Refining a minibinder against the ATPase YchF

The target is the redox-regulated ATPase YchF from Verrucomicrobiota, possibly a single domain of the full protein. The binder is a 72-residue miniprotein. All structures and binding effects described here come from computation and are not laboratory findings.

Target sequence: MVHVVRCFEDEDVIHNMGRVDPIGDAEVIMTELILADVESAQSQLQKNQKKARGQDKDAAANVALLEKLIPHLDEGKPANLLAMDEDERERLKYFFLLSAKSMLYACNLKEEEIADPSSNEHFAKFQEWAASQQDADCCVISAKMEEELSELPDEDAKEYLDAMGVSDSGVSSLIKSTYKLLGLASFLTAGEKEARAWTFTQGMTAPQCAGVIHTDFEKNFIKAEVVSYPDLIEAGSMQSARESGKWRLEGKEYLFMDGDVVLFKCNA

Starting binder sequence: GLKFKSKDEEYARKAFAAIIAQAKNPEDAAKYRAIAIKVFKLMKKGKYKEAKKLLEENGINTDLFDELLARR

The two are predicted to dock like this:
Amino acid sequence: MVHVVRCFEDEDVIHNMGRVDPIGDAEVIMTELILADVESAQSQLQKNQKKARGQDKDAAANVALLEKLIPHLDEGKPANLLAMDEDERERLKYFFLLSAKSMLYACNLKEEEIADPSSNEHFAKFQEWAASQQDADCCVISAKMEEELSELPDEDAKEYLDAMGVSDSGVSSLIKSTYKLLGLASFLTAGEKEARAWTFTQGMTAPQCAGVIHTDFEKNFIKAEVVSYPDLIEAGSMQSARESGKWRLEGKEYLFMDGDVVLFKCNA
Amino acid sequence: GLKFKSKDEEYARKAFAAIIAQAKNPEDAAKYRAIAIKVFKLMKKGKYKEAKKLLEENGINTDLFDELLARR
């Protein structure tokens, strides 16, 4: 879930609204999410109680978890902080609670602050606060800069960013932060005609990553031929990477790394 | 879900902000969120005196709360 917070003072905002308080703004949003989750959890409890009276064992397990969850939410605590075993954590996913989701805060700064965001006292405090939260992160944007960039061709946008002393647009930084927060990474497959990138969750095994391409590849997995992207570029070709010992043959216990270039060997 | 008319949503956010702003440290954040949720539920039911009493019992300044109600 993404939420924008304001980290700069603006005379127009001060005149018409309260002072800059990005931590307070985030706490108000969290309160709203928890309130929505209390109402949703109470509704779901009612439905599952009816089913449990009909000897539905799954509904009975749902009731048990919801009866733990509702008091926890009523104490002002988000769902992702509930003490749960692995089975309960998996079950919680099917309640679709807002306060169980990972949170990304897009911190809106002045255009001139983007090159050195740590100089903004509100952002520095907010970043420390976000780091103390469960499953939360923040990134920096300038809404003014993003509006100006949206009107430019890619070449002109790159020149604009270079002139401002920044490496990425706010949208690009948001995407990177989202991948980090969700624990996502990419592997590459190199075919005869083209390379493709595939998104996977960090911690996935080689068969599981093969399954991202097609479920049959997971089931029929034998081995993966793997080279890191930097090693492949340095070697200049897959053959050169093999000859220099950079190309590896990995089994079903191998955990894929971000940027892995892979050829899967599967049963036909 | 939480569908508010825009005016009611504005009042709820201001009330939450007023309550949360009185939290002095991170350890109290959940306590103040819980109080804000209870106050909101009481106000939605028209139980304004009970909402104010709850704030007073927790040492929360009610001046902004009274001001928001007067402008409603």
């Amino acid at each position: 879930m993404v939420h924008v917070v304001r980290c700069f003072e603006d005379e127009d905002v001060i005149h018409n609204m309260g002072r800059v308080d990005p931590i307070g703004d985030a706490e108000v949003i969290m309160t709203e999410l928890i309130l929505a989750d209390v109402e949703s959890a109470q509704s779901q409890l009612q439905k599952n109680q009816k089913k449990a009276r009909g000897q539905d064992k799954d509904a009975a397990a749902n009731v048990a978890l919801l009866e733990k969850l509702i008091p926890h939410l009523d104490e002002g605590k988000p769902a992702n902080l509930l003490a749960m075993d692995e089975d309960e954590r998996e079950r919680l996913k099917y309640f679709f609670l807002l306060s169980a989701k990972s949170m990304l805060y897009a911190c809106n700064l002045k255009e001139e602050e983007i090159a050195d965001p740590s100089s903004n006292e509100h952002f520095a405090k907010f970043q420390e606060w976000a780091a103390s939260q469960q499953d939360a992160d923040c990134c920096v944007i300038s809404a003014k800069m993003e509006e100006e960039l949206s009107e430019l061709p890619d070449e002109d946008a790159k020149e604009y960013l270079d002139a401002m002393g920044v490496s990425d647009s706010g949208v690009s930084s948001l995407i990177k932060s989202t991948y980090k927060l969700l624990g996502l990474a990419s592997f590459l497959t190199a075919g005869e005609k083209e390379a493709r990138a595939w998104t996977f969750t960090q911690g996935m095994t080689a068969p599981q990553c093969a399954g991202v391409i097609h479920t049959d590849f997971e089931k029929n997995f034998i081995k993966a031929e793997v080279v890191s992207y930097p090693d492949l570029i340095e070697a200049g070709s897959m053959q050169s990477a093999r000859e220099s010992g950079k190309w590896r043959l990995e089994g079903k216990e191998y955990l894929f790394m971000d940027g892995d270039v892979v050829l899967f060997k599967c049963n036909a | 879900g939480l569908k508010f008319k825009s005016k009611d949503e504005e009042y709820a956010r201001k009330a939450f902000a007023a309550i949360i702003a009185q939290a002095k440290n991170p350890e109290d954040a959940a306590k103040y969120r819980a109080i804000a949720i209870k106050v909101f539920k009481l106000m939605k039911k028209g139980k304004y005196k009970e909402a104010k009493k709850l704030l007073e019992e927790n040492g929360i300044n009610t001046d902004l709360f009274d001001e928001l109600l007067a402008r409603r």

The site is a mostly helical surface where the target's acidic E27, E32, E39, D74 and E75 accompany nonpolar V28, M30, I34 and L35. The binder faces it mainly with its first two helices. Each candidate makes replacements in the parent sequence, meaning the best binder so far, and is compared with it. Residues belong to the binder unless identified as the target's.

A first look at R13Y+K41Y predicts much weaker binding. In the parent, R13 on the first helix packs against target V28 and forms a salt bridge with target E32, while K41 on the second pairs with target D74. Tyrosine supplies neither positive charge, which may be why the candidate has no reliable bound arrangement.

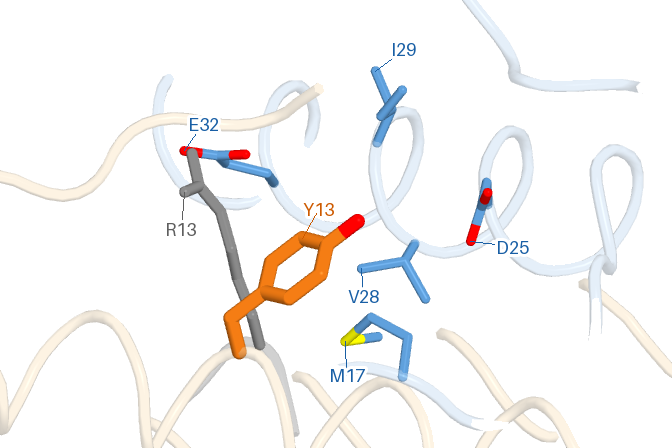
R13Y beside target V28 and E32, with the old side chain gray, the new one orange and target residues blue. Throughout, dashed lines are the polar contacts of just the one model drawn; the description keeps to bonds found in a majority of the models.

Predicted affinity for the target after A30F+R33G is sharply reduced. A30 only grazes target E75, G76 and K77, but R33, also on the second helix, forms a salt bridge with target E27, lies against target M30, T31 and G76, and hydrogen bonds to that glycine's backbone. No dependable complex emerges. Glycine strips away this whole side chain and tends to destabilize helices, though the bulky phenylalanine could also interfere.

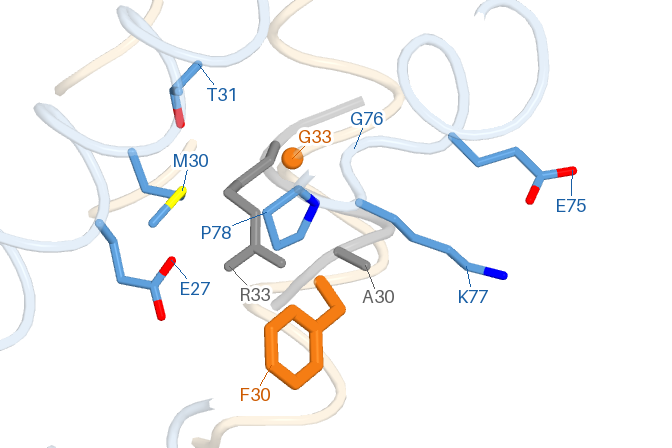
A30F+R33G laid onto the parent's pose, near target E27, M30, T31 and G76.

F40E+K41R, compared with the parent sequence, produces looser modelled binding. Both second-helix positions keep their partners, with E40 against target L35 and R41 paired with target D74. The likelier cost is glutamate, which puts a negative charge beside a leucine on an already acidic surface.

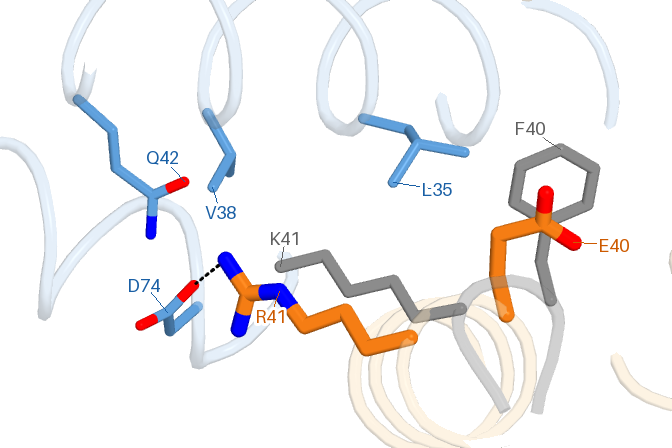
F40E+K41R with target L35 and D74.

Computed affinity after R33Q+I37L stands far below the parent's, and the binder's placement is uncertain. Glutamine can hydrogen bond but cannot reproduce the salt bridge to target E27. Leucine stays nonpolar but reshapes the side chain that rested on target I34 and L35, so either change could contribute.

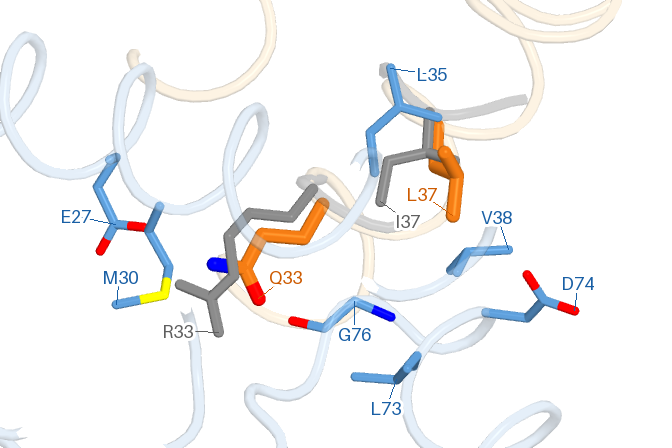
R33Q+I37L laid onto the parent's pose, near target E27, L35 and G76.

On first inspection, F16M+K31R is predicted to help binding. F16 on the first helix covers target V28, T31 and E32. Methionine keeps the latter two, and neighboring A17 now meets V28, although I37 loses target L35. K31 on the second helix only brushed target E75, and R31 has no lasting contact. A flexible methionine may fit here more easily than a rigid ring, but its effect is not isolated. This candidate becomes the parent sequence.

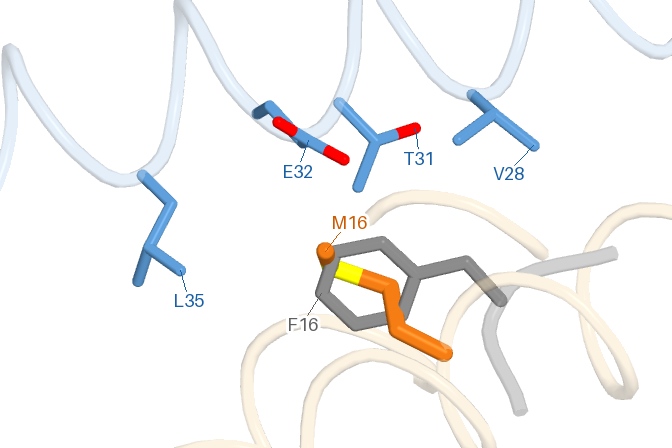
F16M with target V28, T31, E32 and L35.

Affinity after A29L+K44L is predicted to fall steeply. On the second helix, A29 hardly reaches target E27, whereas L29 presses against it. L44 gives up the lysine's salt bridge to target E39 and finds no steady partner. Placing a greasy group beside one carboxylate while abandoning another plausibly explains the loss.

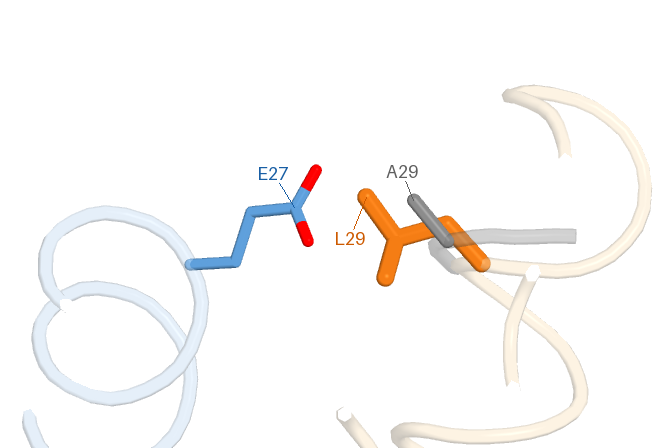
A29L next to target E27.

R13N+R33T, set against the parent, yields much looser predicted binding and no trustworthy complex. The arginines paired with target E32 and E27, and the short, neutral replacements probably lack both the reach and the charge to do so.

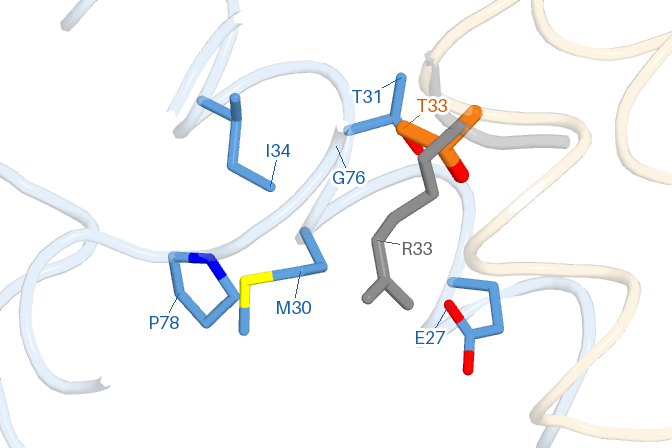
R33T laid onto the parent's pose, near target E27, M30, T31 and G76.

Modelled affinity after R33K+F40I lies below that of the parent. Lysine retains the salt bridge to target E27 and the hydrogen bond to the backbone of target G76, but stops packing on target M30 and T31. I40 still touches target L35. Positive charge at 33 appears sufficient to keep the binder docked, while the reduced packing there or the smaller side chain at 40 may cost affinity.

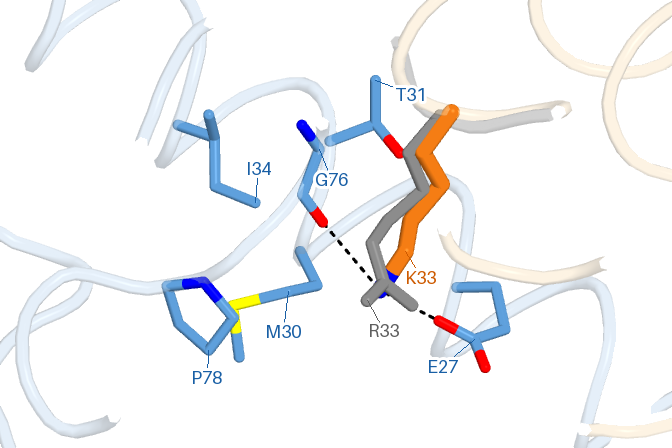
R33K with target E27, M30, T31 and G76.

An initial reading of I20S+K41R points to stronger predicted binding. I20 on the first helix contacts target E27, V28 and T31, and serine keeps only T31. Meanwhile, A21 gains target G24, I37 regains target L35, and R41 preserves the bridge to target D74, though K44 loses its bridge to target E39. A small polar residue may let the helix settle closer without crowding the target's glutamate, but arginine could share the credit. Both replacements enter the parent sequence.

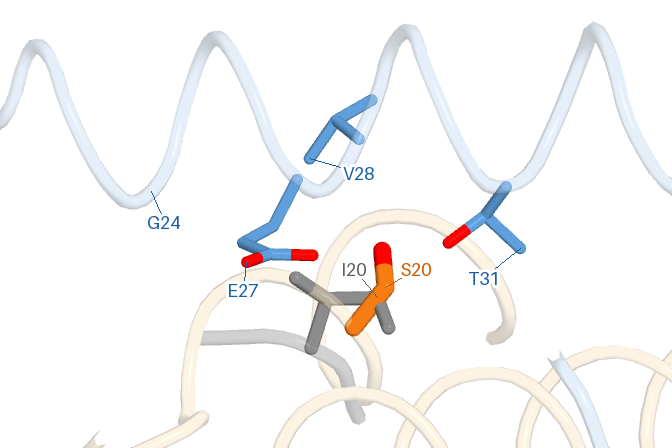
I20S with target G24, E27, V28 and T31.

Expected affinity after R13K+R33Q is greatly reduced, with no well-defined docking. Lysine could in principle still pair with target E32, whereas glutamine removes the charge facing target E27. Since R33Q also appeared in an earlier candidate that failed to dock reliably, it is the stronger suspect.

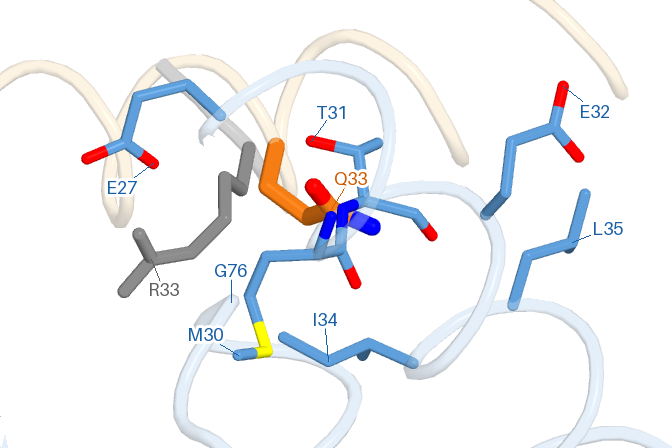
R33Q laid onto the parent's pose, near target E27, T31 and G76.

S20L+R33T gives far looser computed binding than the parent. Leucine adds bulk where serine meets target T31, and threonine is probably too short to span target E27 and G76 as arginine does. The predicted complex is too uncertain to reveal new contacts.

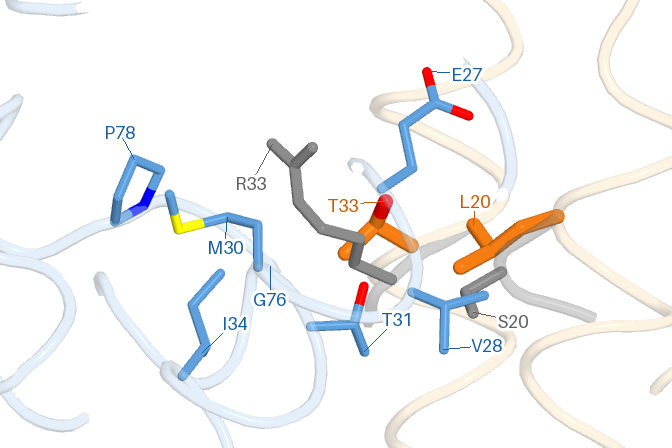
S20L+R33T with target E27, V28, T31 and G76.

Predicted affinity after A17V+A29S sits below the parent's. V17 packs on target V28 as alanine did, and S29 turns a glancing contact with target E27 into a hydrogen bond. Elsewhere, A23 reaches target E27, K24 pairs with target D21 and P26 meets target S132, while R33 loses target T31. These gains do not explain the decline, which may reflect disturbed R33 packing or the lower helix propensity of both new residues.

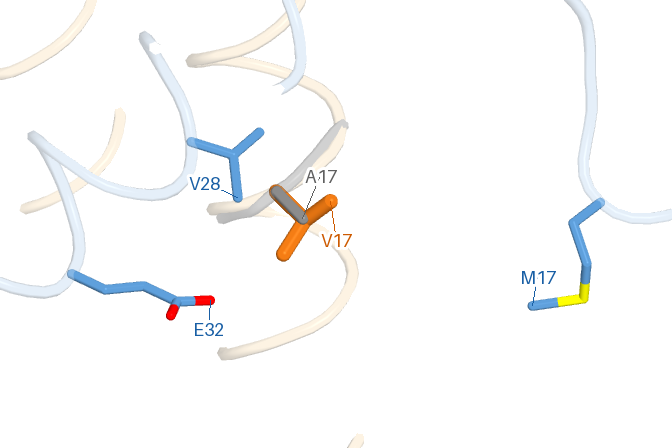
A17V with target M17, V28 and E32.

At first sight, R33Y+R41L badly hurts predicted binding. The candidate removes the second helix's positive charges facing target E27 and D74, and it has no convincing bound position. Aromatic and aliphatic bulk seem poor substitutes for these salt bridges.

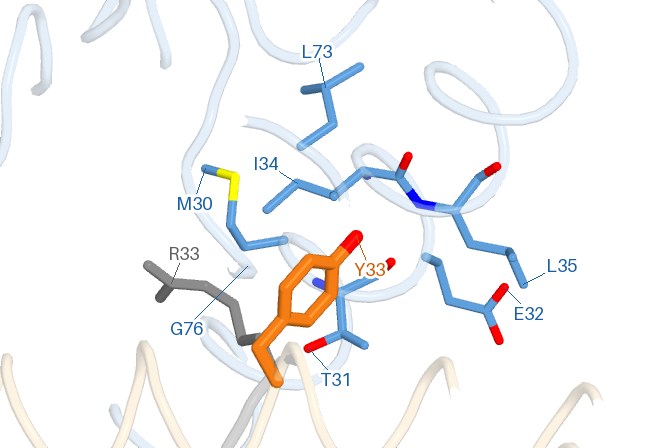
R33Y laid onto the parent's pose, near target M30, T31 and G76.

Modelled affinity for the target after S20I+A34K drops a long way. Isoleucine again contacts target E27 and V28, while A21 loses target G24 and I37 loses target L35, reversing the gains seen with serine. On the second helix, K34 keeps alanine's packing on target E75 and adds a salt bridge. The larger side chains may hold the helices off the surface, so even a complementary charge pair need not bring a net gain.

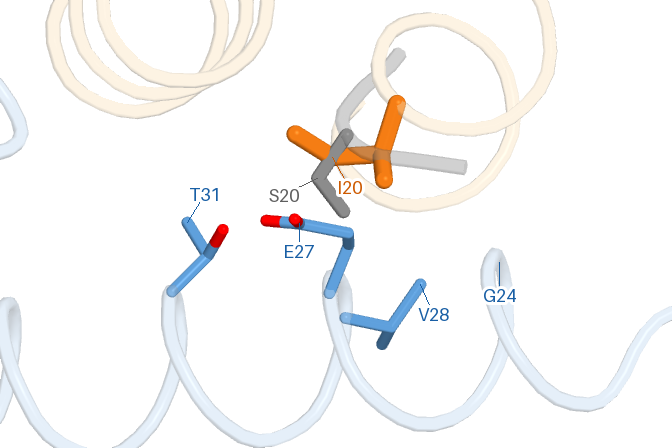
S20I with target G24, E27, V28 and T31.

S20Y+R41M, relative to the parent, produces much weaker predicted binding. Tyrosine covers target G24, E27 and V28 and hydrogen bonds to target T31, while methionine trades the bridge to target D74 for packing on target V38. The binder shifts: R13 adds packing on target E32, M16 moves from target L35 to V28, and A17 and A21 lose their contacts. The ring may displace the first helix, compounding the lost charge pair.

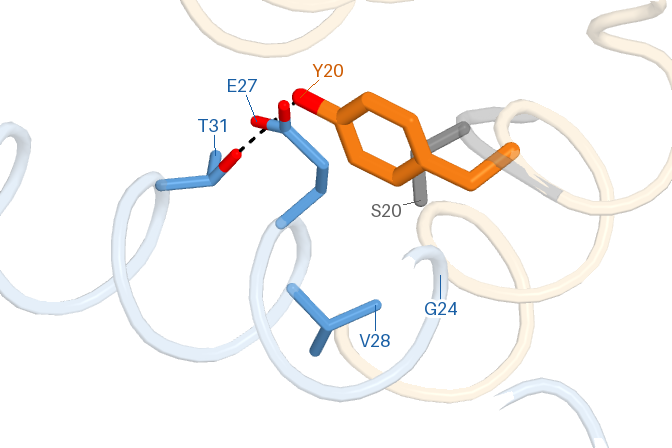
S20Y with target G24, E27, V28 and T31, the old binder laid onto the new pose.

Computed affinity after R33Y+F40I ranks well beneath the parent's, and no credible complex forms. F40I still allowed docking, with contact to target L35, when position 33 was lysine. That points toward tyrosine, which cannot form the salt bridge with target E27.

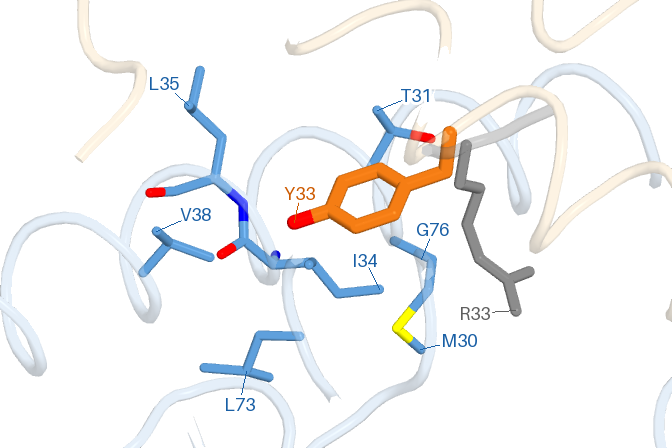
R33Y laid onto the parent's pose, near target M30, T31, I34 and G76.

A brief assessment of R13Y+F40L predicts a large loss of binding. Y13 packs on target T31 and E32 without the arginine's salt bridge, and L40 no longer holds target L35. M16, S20 and A21 also lose contact with target L35, T31 and G24, respectively. Both helices appear to sit less snugly.

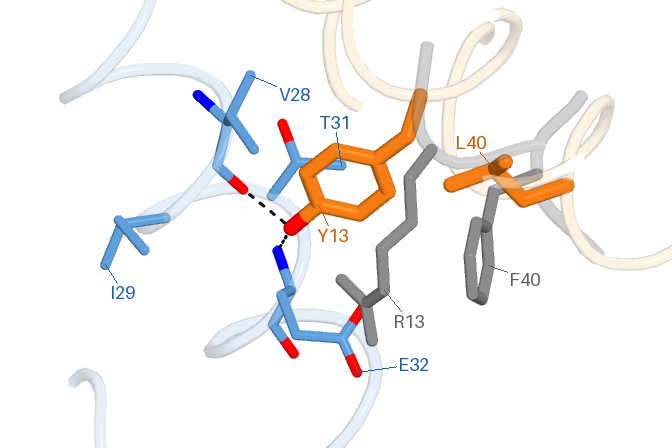
R13Y+F40L near target V28, T31 and E32, the old binder laid onto the new pose.

Predicted affinity after R13E+A23F is much lower. E13 has no stable contact and is probably repelled by target E32, the arginine's former partner. In the loop between the helices, F23 reaches target E27 where alanine had no regular contact. M16, however, swaps target E32 and L35 for V28, which A17 loses, and the added ring evidently does not compensate.

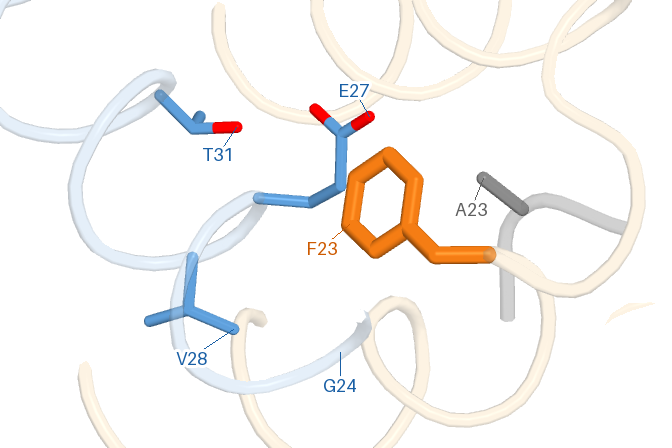
A23F with target G24, E27, V28 and T31.

The best design overall carries F16M+I20S+K31R+K41R. Its interface is modelled with confidence, and it is predicted to bind far better than the starting binder.

Final binder sequence: GLKFKSKDEEYARKAMAAISAQAKNPEDAARYRAIAIKVFRLMKKGKYKEAKKLLEENGINTDLFDELLARR

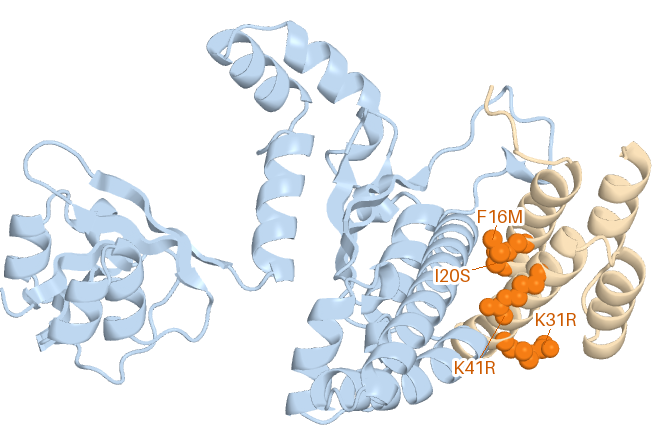
The final complex, with the target pale blue, the binder pale orange and the side chains that differ from the start as orange spheres.

The predictions favor long, positively charged side chains facing this target's acidic residues: R13 for target E32, R33 for target E27, and arginine or lysine at 41 for target D74. R33 looks most central, since it also engages target M30, T31 and G76, and among its replacements only lysine leaves a reliable complex. Between these charges, M16, I37 and F40 supply nonpolar packing around target T31, I34 and L35. Small residues appear to suit the close approaches, with A17 against target V28, S20 against target T31, A21 against target G24 and A34 against target E75.

Because the replacements come in pairs, these individual preferences remain inferences. Taken together, the predictions argue against neutralizing the three charged anchors, placing acidic residues at 13 or 40, shrinking F40, or adding bulk at 20, 29 or 34, even where that creates new contacts.